# Side-chain edits in a minibinder against a DUF3052 domain-containing protein

The site on this DUF3052 domain-containing protein from Actinomycetes is crowded with aspartate and glutamate, with a few hydrophobic residues among them. A binder must cover this surface while compensating for the water it displaces from the carboxylates. All structures and binding outcomes here are computed predictions, not measurements.

Target sequence: MSATAGQAQSERSLAERLGFKASQVVQEIGYDDDCDEELRRSIEAVIGGELVDEDYEDVVDVVVLWWRDEDGDLVDGLVEARTSLADGGHIWLLTPKVGREGHVEPSDIGESAPTAGLSQTSSMSAAQDWSGTRLVAPKVRR

Starting binder, 94 residues: NLFRLEVDIEELKEALRELLRDEPGLSEEEIERKIEFFVEQFQEFLRENGYFSFKELRRFVRKVVRGMEGLSSLFKFRLQFRILRFLRKVARRQ

The starting binder faces the target with helices 3 and 4. Each mutant is built on and compared with the template, the best design so far. All edits are in the binder.

## Mutant 1: Arg58Gln

With Arg58Gln, predicted affinity decreases relative to the template. Arg58, on helix 3, forms salt bridges with target Asp32 and Asp34, despite lying near target Arg68. The mutant cannot be placed reliably on the target, suggesting that the lost attraction outweighs any relief from repulsion.

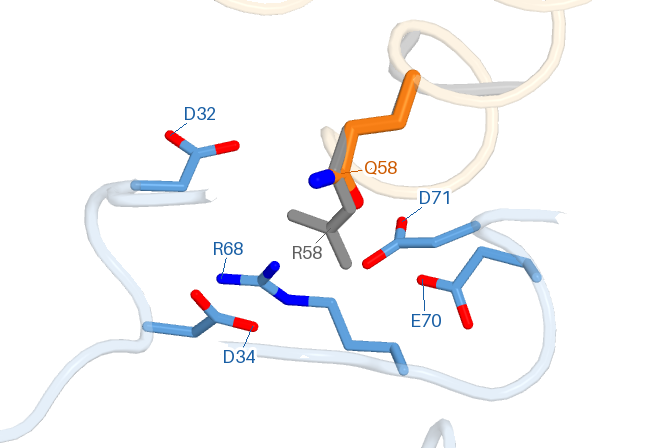
Arg58Gln overlaid on the template's pose near target Asp32, Asp34 and Arg68, with the old side chain gray, the new one orange and target residues blue. Throughout, dashed lines are the polar contacts of just the one model drawn; the text counts only contacts that most of the models share.

## Mutant 2: Arg78Gln/Arg92Met

Arg78Gln/Arg92Met registers a predicted affinity loss. On helix 4, Arg78 rests against target Glu54, while Arg92 has no persistent contact. The mutant has no dependable pose. Arg78 is the likelier cause, but the edits are not separated here.

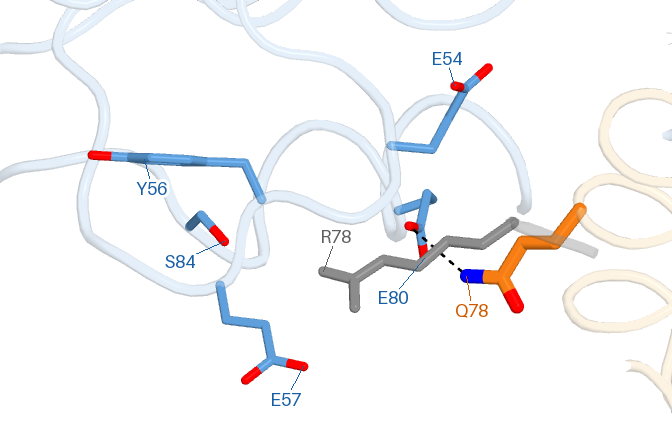
Arg78Gln with target Glu54, Glu57 and Glu80.

## Mutant 3: Leu74Pro

Following Leu74Pro, the target is expected to be bound about as well as by the template. Both leucine and proline at this helix 4 position only graze target Glu80. Binder Arg58 gains a salt bridge to target Asp71, without evident benefit.

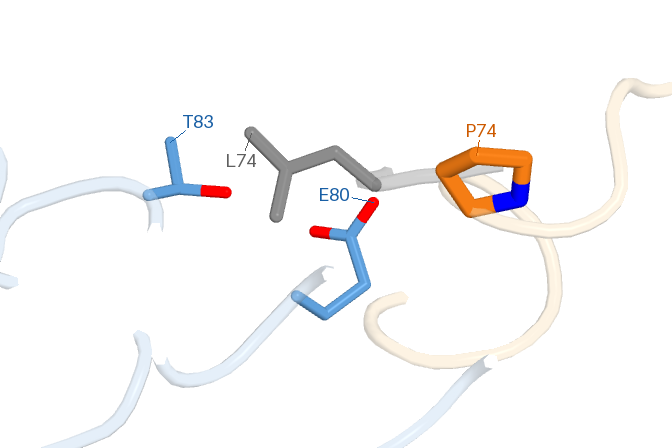
Leu74Pro with target Glu80 and Thr83.

## Mutant 4: Arg92Lys

The Arg92Lys mutant roughly matches the template in predicted affinity. The edit preserves the charge, and neither side chain holds a contact with the target. A salt bridge appears between binder Arg59 and target Glu101, but the outcome does not reflect it.

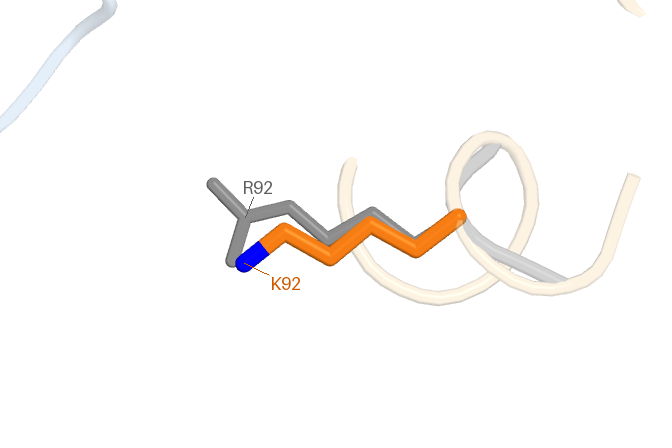
Arg92Lys, with the old binder overlaid on the new pose and no target residue close enough to draw.

## Mutant 5: Arg62Gln

Arg62Gln registers essentially no change in computed affinity. Arg62, on helix 3, brushes target Glu70 and Asp71, whereas glutamine hydrogen-bonds to Asp71. Binder Arg59 again pairs with target Glu101. A neutral hydrogen-bond donor seems sufficient at position 62 in this template.

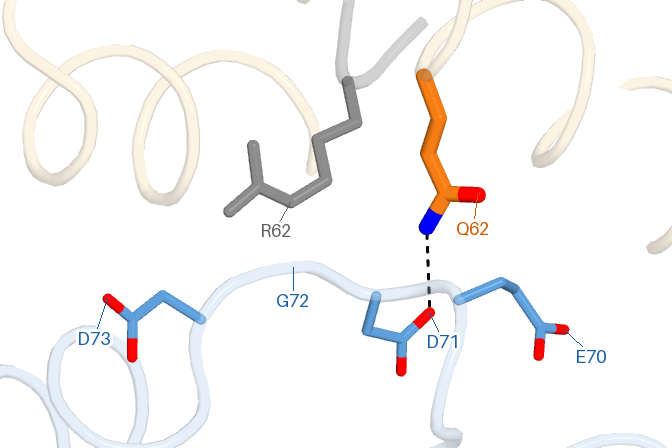
Arg62Gln with target Glu70, Asp71 and Gly72.

## Mutant 6: Arg78Asn

Following Arg78Asn, the target is predicted to be bound less well than by the template. The short, neutral amide replaces an arginine that lies against target Glu54, and no reliable pose emerges. This single edit isolates position 78, where length, positive charge or both appear to matter.

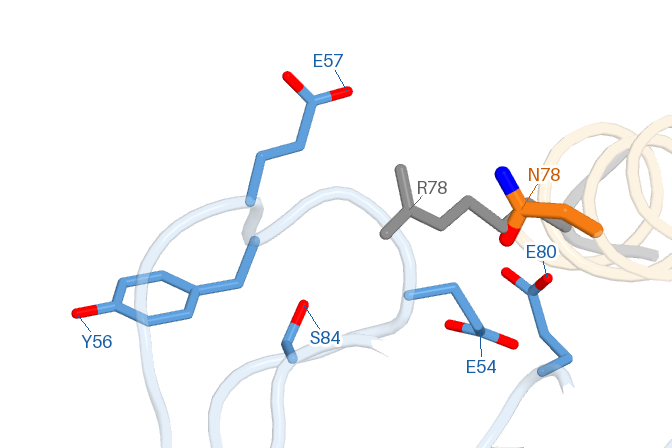
Arg78Asn with target Glu54, Glu57 and Glu80.

## Mutant 7: Phe54Ser/Leu74Pro

With Phe54Ser/Leu74Pro, predicted affinity increases greatly. On helix 3, Phe54 lies against target Asp33, whereas serine hydrogen-bonds to it. A hydroxyl plausibly suits that carboxylate better than an aromatic ring does. Pro74 now packs against target Glu80, and binder Arg58 adds contact with target Arg68 and a salt bridge to Asp71.

Leu74Pro alone is neutral, so the gain probably comes from Ser54 or from the pair together. Both edits enter the template.

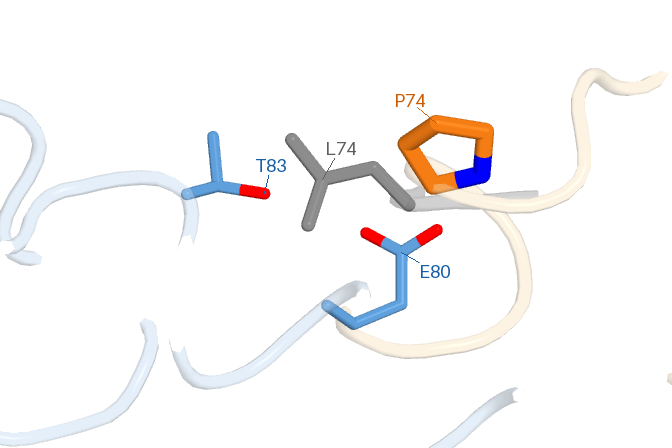
Leu74Pro with target Glu80 and Thr83.

## Mutant 8: Ser73Gly

Ser73Gly registers a predicted affinity gain. Ser73, on helix 4, has no lasting contact, while glycine just reaches target Asp76, against which binder Pro74 now also rests. Binder Ser54 shifts its hydrogen bond from target Asp33 to Asp32.

Removing the side chain may let the helix settle closer, although the contacts are mixed. Binder Lys55 and Phe81 lose packing against target Glu70 and Ile29, respectively, and binder Asp22 approaches the like-charged target Glu57. Gly73 is carried forward.

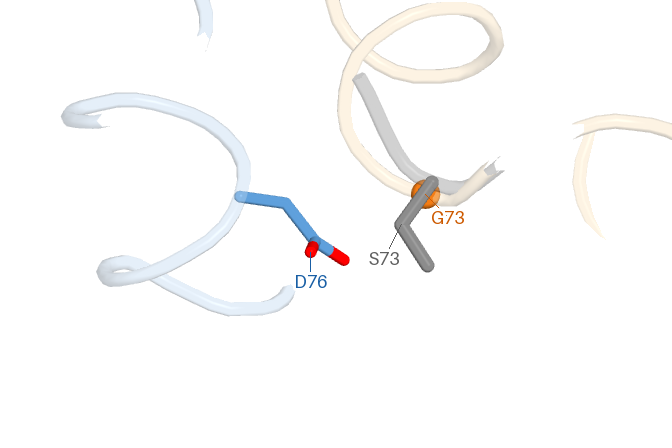
Ser73Gly near target Asp76, with the old binder overlaid on the new pose.

## Mutant 9: Lys55Thr/Arg85Gln

Following Lys55Thr/Arg85Gln, the target is expected to be bound far less well than by the template. On helix 3, the Lys55 salt bridge to target Glu101 gives way to glancing contacts with Glu70 and Glu101. On helix 4, the Arg85 salt bridges to target Asp53 and Asp55 become hydrogen bonds. Binder Arg88 also loses its pairing with target Asp32, though binder Arg59 gains one with Glu101. Weaker charge complementarity is a likely cause, but neither edit is isolated.

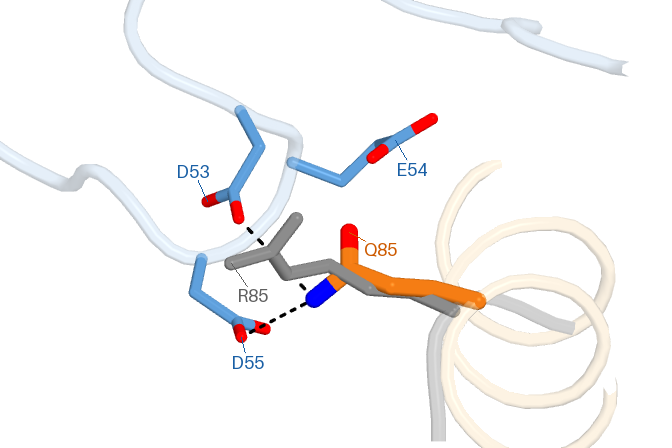
Arg85Gln with target Asp53, Glu54 and Asp55.

## Mutant 10: Tyr51Leu

The Tyr51Leu mutant is about level with the template in predicted affinity. Position 51 lies in a binder loop, where neither residue engages the target, so the ring and hydroxyl appear dispensable.

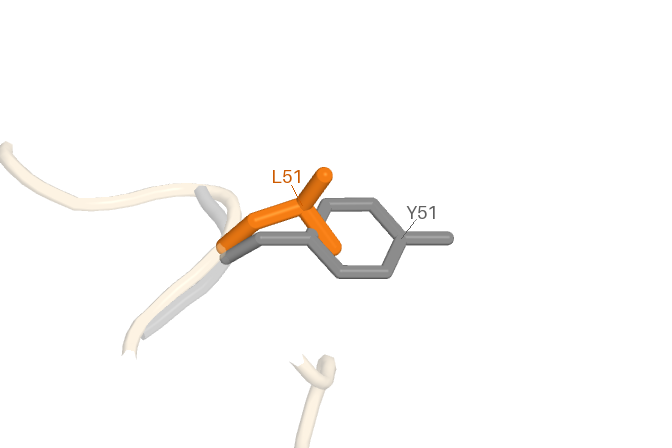
Tyr51Leu, with no target residue close enough to draw.

## Mutant 11: Ser54Asp/Arg78Glu

Ser54Asp/Arg78Glu registers a large predicted affinity loss. In the template, Ser54 hydrogen-bonds to target Asp32, while Arg78 hydrogen-bonds to the backbone of target Glu54 and forms a salt bridge with Glu80. The mutant yields no trustworthy pose. Both edits put a carboxylate where acidic partners lie, so repulsion at either could be responsible.

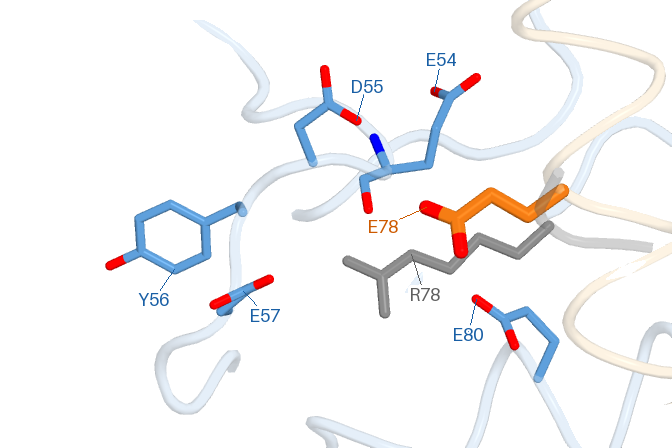
Arg78Glu with target Glu54, Glu57 and Glu80.

## Mutant 12: Arg62Lys/Phe77His

Following Arg62Lys/Phe77His, the target is predicted to be bound much more weakly than by the template. Lysine keeps the Arg62 hydrogen bond to the target Glu70 backbone, but loses that to Asp71 and the packing against Gly72. On helix 4, Phe77 covers target Leu65, Trp67, Asp76, Gly77 and Glu80, of which histidine retains only Trp67 and Gly77. A polar ring may suit this partly hydrophobic patch poorly, although either edit could account for the loss.

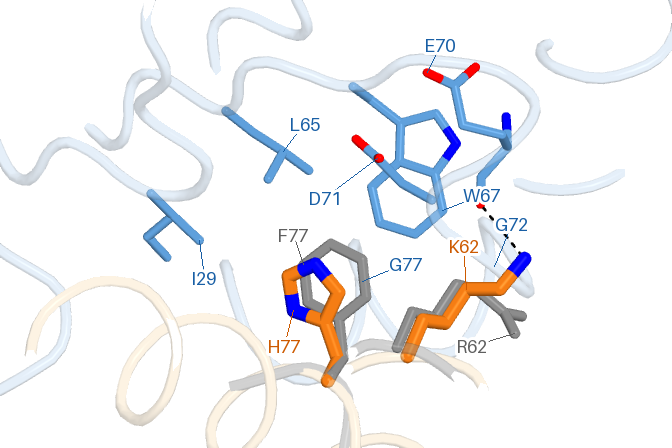
Arg62Lys/Phe77His with target Leu65, Trp67, Glu70, Asp71 and Gly77.

## Mutant 13: Arg78Asp

With Arg78Asp, predicted affinity falls sharply. The hydrogen bond to the target Glu54 backbone disappears, and the salt bridge to target Glu80 becomes a close approach of like charges. Binder Pro74 also loses its packing against Glu80. Together with the other substitutions at position 78, this suggests a need for a long, positively charged side chain.

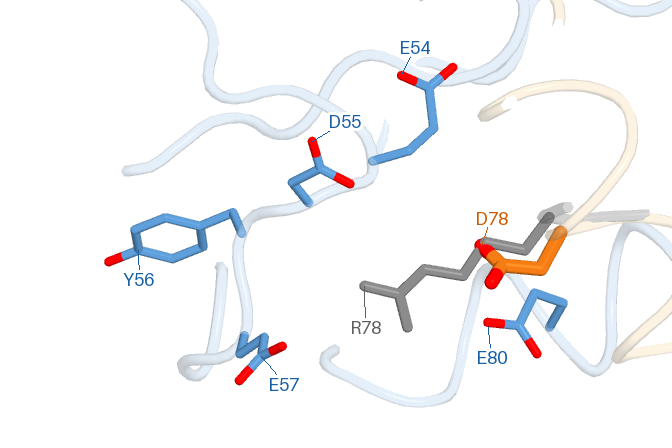
Arg78Asp with target Glu54, Glu57 and Glu80.

## Mutant 14: Arg58Lys

Arg58Lys registers a large loss in computed affinity. Arg58 forms salt bridges with target Asp32, Asp34, Glu70 and Asp71. Lysine keeps only the Asp32 pairing and remains near target Arg68. Binder Ser54 loses its hydrogen bond to target Asp32, and binder Phe81 and Arg82 no longer rest on target Glu54.

Since glutamine and lysine both fall short, the broad guanidinium group probably matters beyond its charge, by linking carboxylates on separate target segments.

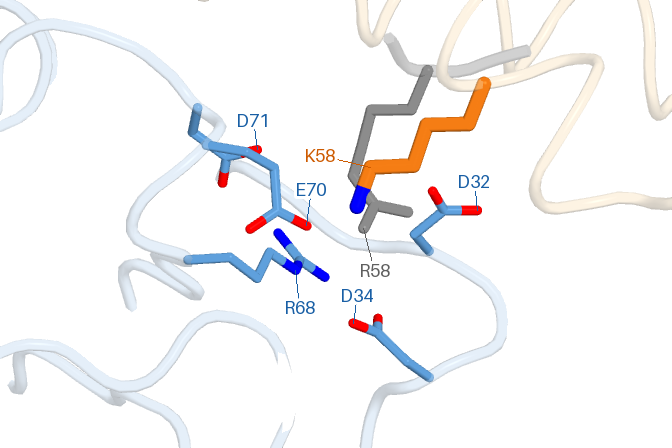
Arg58Lys with target Asp32, Asp34, Arg68, Glu70 and Asp71.

## Mutant 15: Leu84Ala

Following Leu84Ala, the target is expected to be bound about as well as by the template. Neither residue at this helix 4 position maintains a target contact. Changes elsewhere seem to balance: binder Arg82 and Arg88 gain packing against target Asp55 and Asp32, respectively, while Arg88 leaves target Tyr31 and binder Arg58 loses target Asp34.

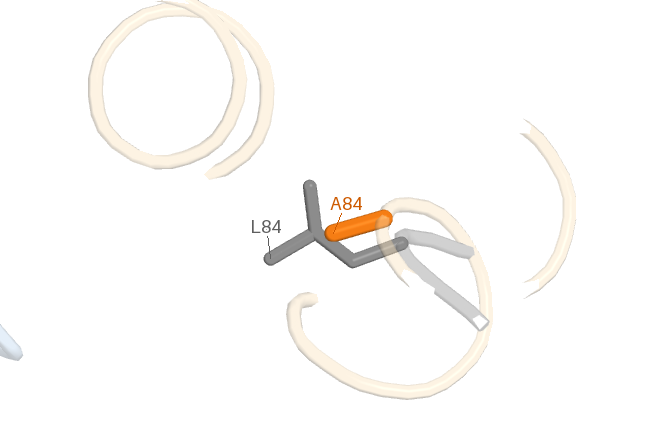
Leu84Ala, with no target residue close enough to draw.

## Mutant 16: Arg78Ser/Arg82Tyr

With Arg78Ser/Arg82Tyr, predicted affinity decreases steeply. Serine hydrogen-bonds to target Glu80, but the salt bridge and the bond to the target Glu54 backbone are gone. Further along helix 4, Tyr82 merely rests against target Asp55, with which arginine forms an ion pair. Binder Phe77 loses target Leu65, while binder Arg59 gains a salt bridge to target Glu101. The result fits the sensitivity of position 78, leaving the contribution of position 82 unresolved.

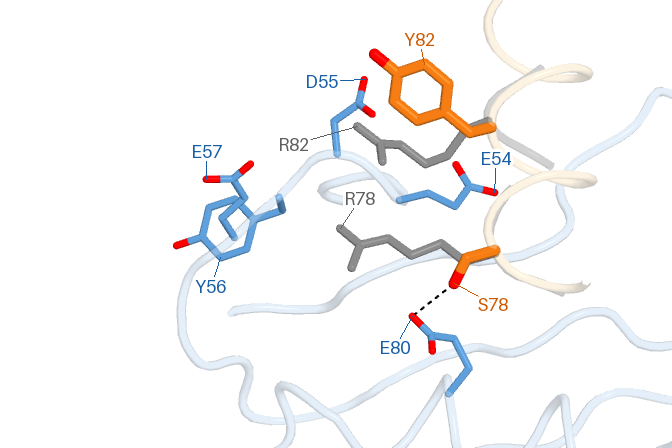
Arg78Ser/Arg82Tyr with target Glu54, Asp55 and Glu80.

## Mutant 17: Phe77Val

Phe77Val registers a predicted affinity gain. Valine gives up target Leu65 but keeps Trp67, Asp76, Gly77 and Glu80, and binder Phe81 now packs against target Ile29 and Trp67. Binder Ser54 returns from target Asp32 to Asp33, and binder Arg88 loses its salt bridge to Asp32.

The smaller side chain may make room for Phe81 while keeping the patch nonpolar, which histidine would not. Val77 enters the template.

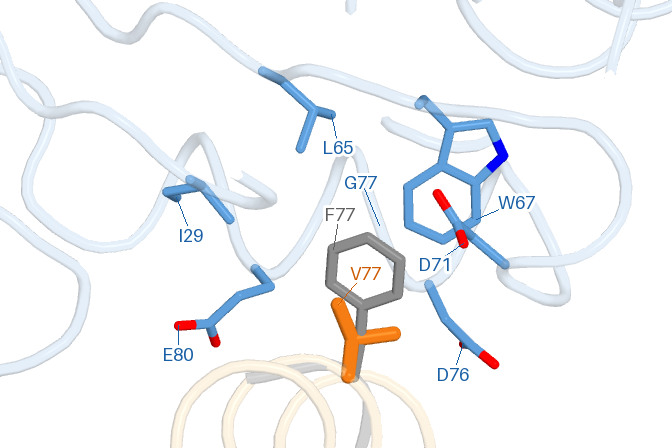
Phe77Val with target Ile29, Leu65, Trp67, Asp76, Gly77 and Glu80.

## Final design and interface preferences

The best design carries Phe54Ser/Ser73Gly/Leu74Pro/Phe77Val. It is predicted to bind far better than the starting binder, and its interface is modelled with confidence.

Final sequence: NLFRLEVDIEELKEALRELLRDEPGLSEEEIERKIEFFVEQFQEFLRENGYFSSKELRRFVRKVVRGMEGLSGPFKVRLQFRILRFLRKVARRQ

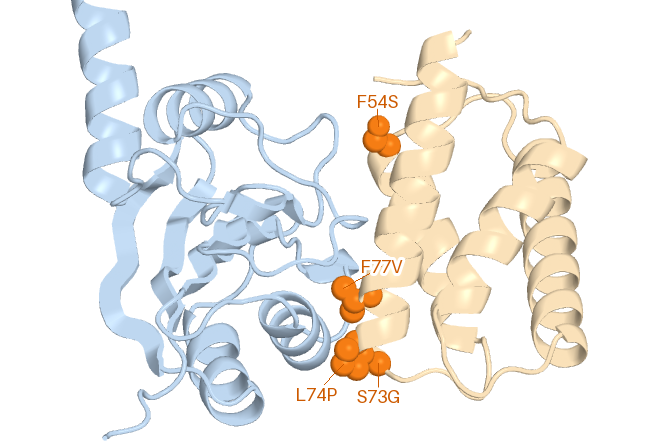
The final complex, with the target pale blue, the binder pale orange and side chains that differ from the start as orange spheres.

The predictions favor a binder that surrounds a compact nonpolar contact with positive charges. The clearest preferences are for arginine at binder position 58, spanning target Asp32, Asp34, Glu70 and Asp71, and at position 78, which in the final design pairs with target Glu57, rests on Glu80 and bonds to the Glu54 backbone. Binder Lys55 pairs with target Glu101, binder Arg82 with Asp55, and binder Arg85 with Asp53 and Asp55. These appear worth keeping, though they are edited only in combinations.

At the nonpolar contact, the predictions favor valine at binder position 77, with Phe81 covering target Ile29 and Trp67. Glycine at 73 and the combination of Ser54 with Pro74 are also favored, the serine offering a hydroxyl to target Asp33. Position 62 accepts glutamine in the starting binder, and positions 51, 84 and 92 tolerate the single edits tried.

The predictions argue against replacing Arg58, even with lysine, and against short, neutral or acidic residues at 78. With less certainty, they also disfavor aspartate at 54 and a polar ring at 77.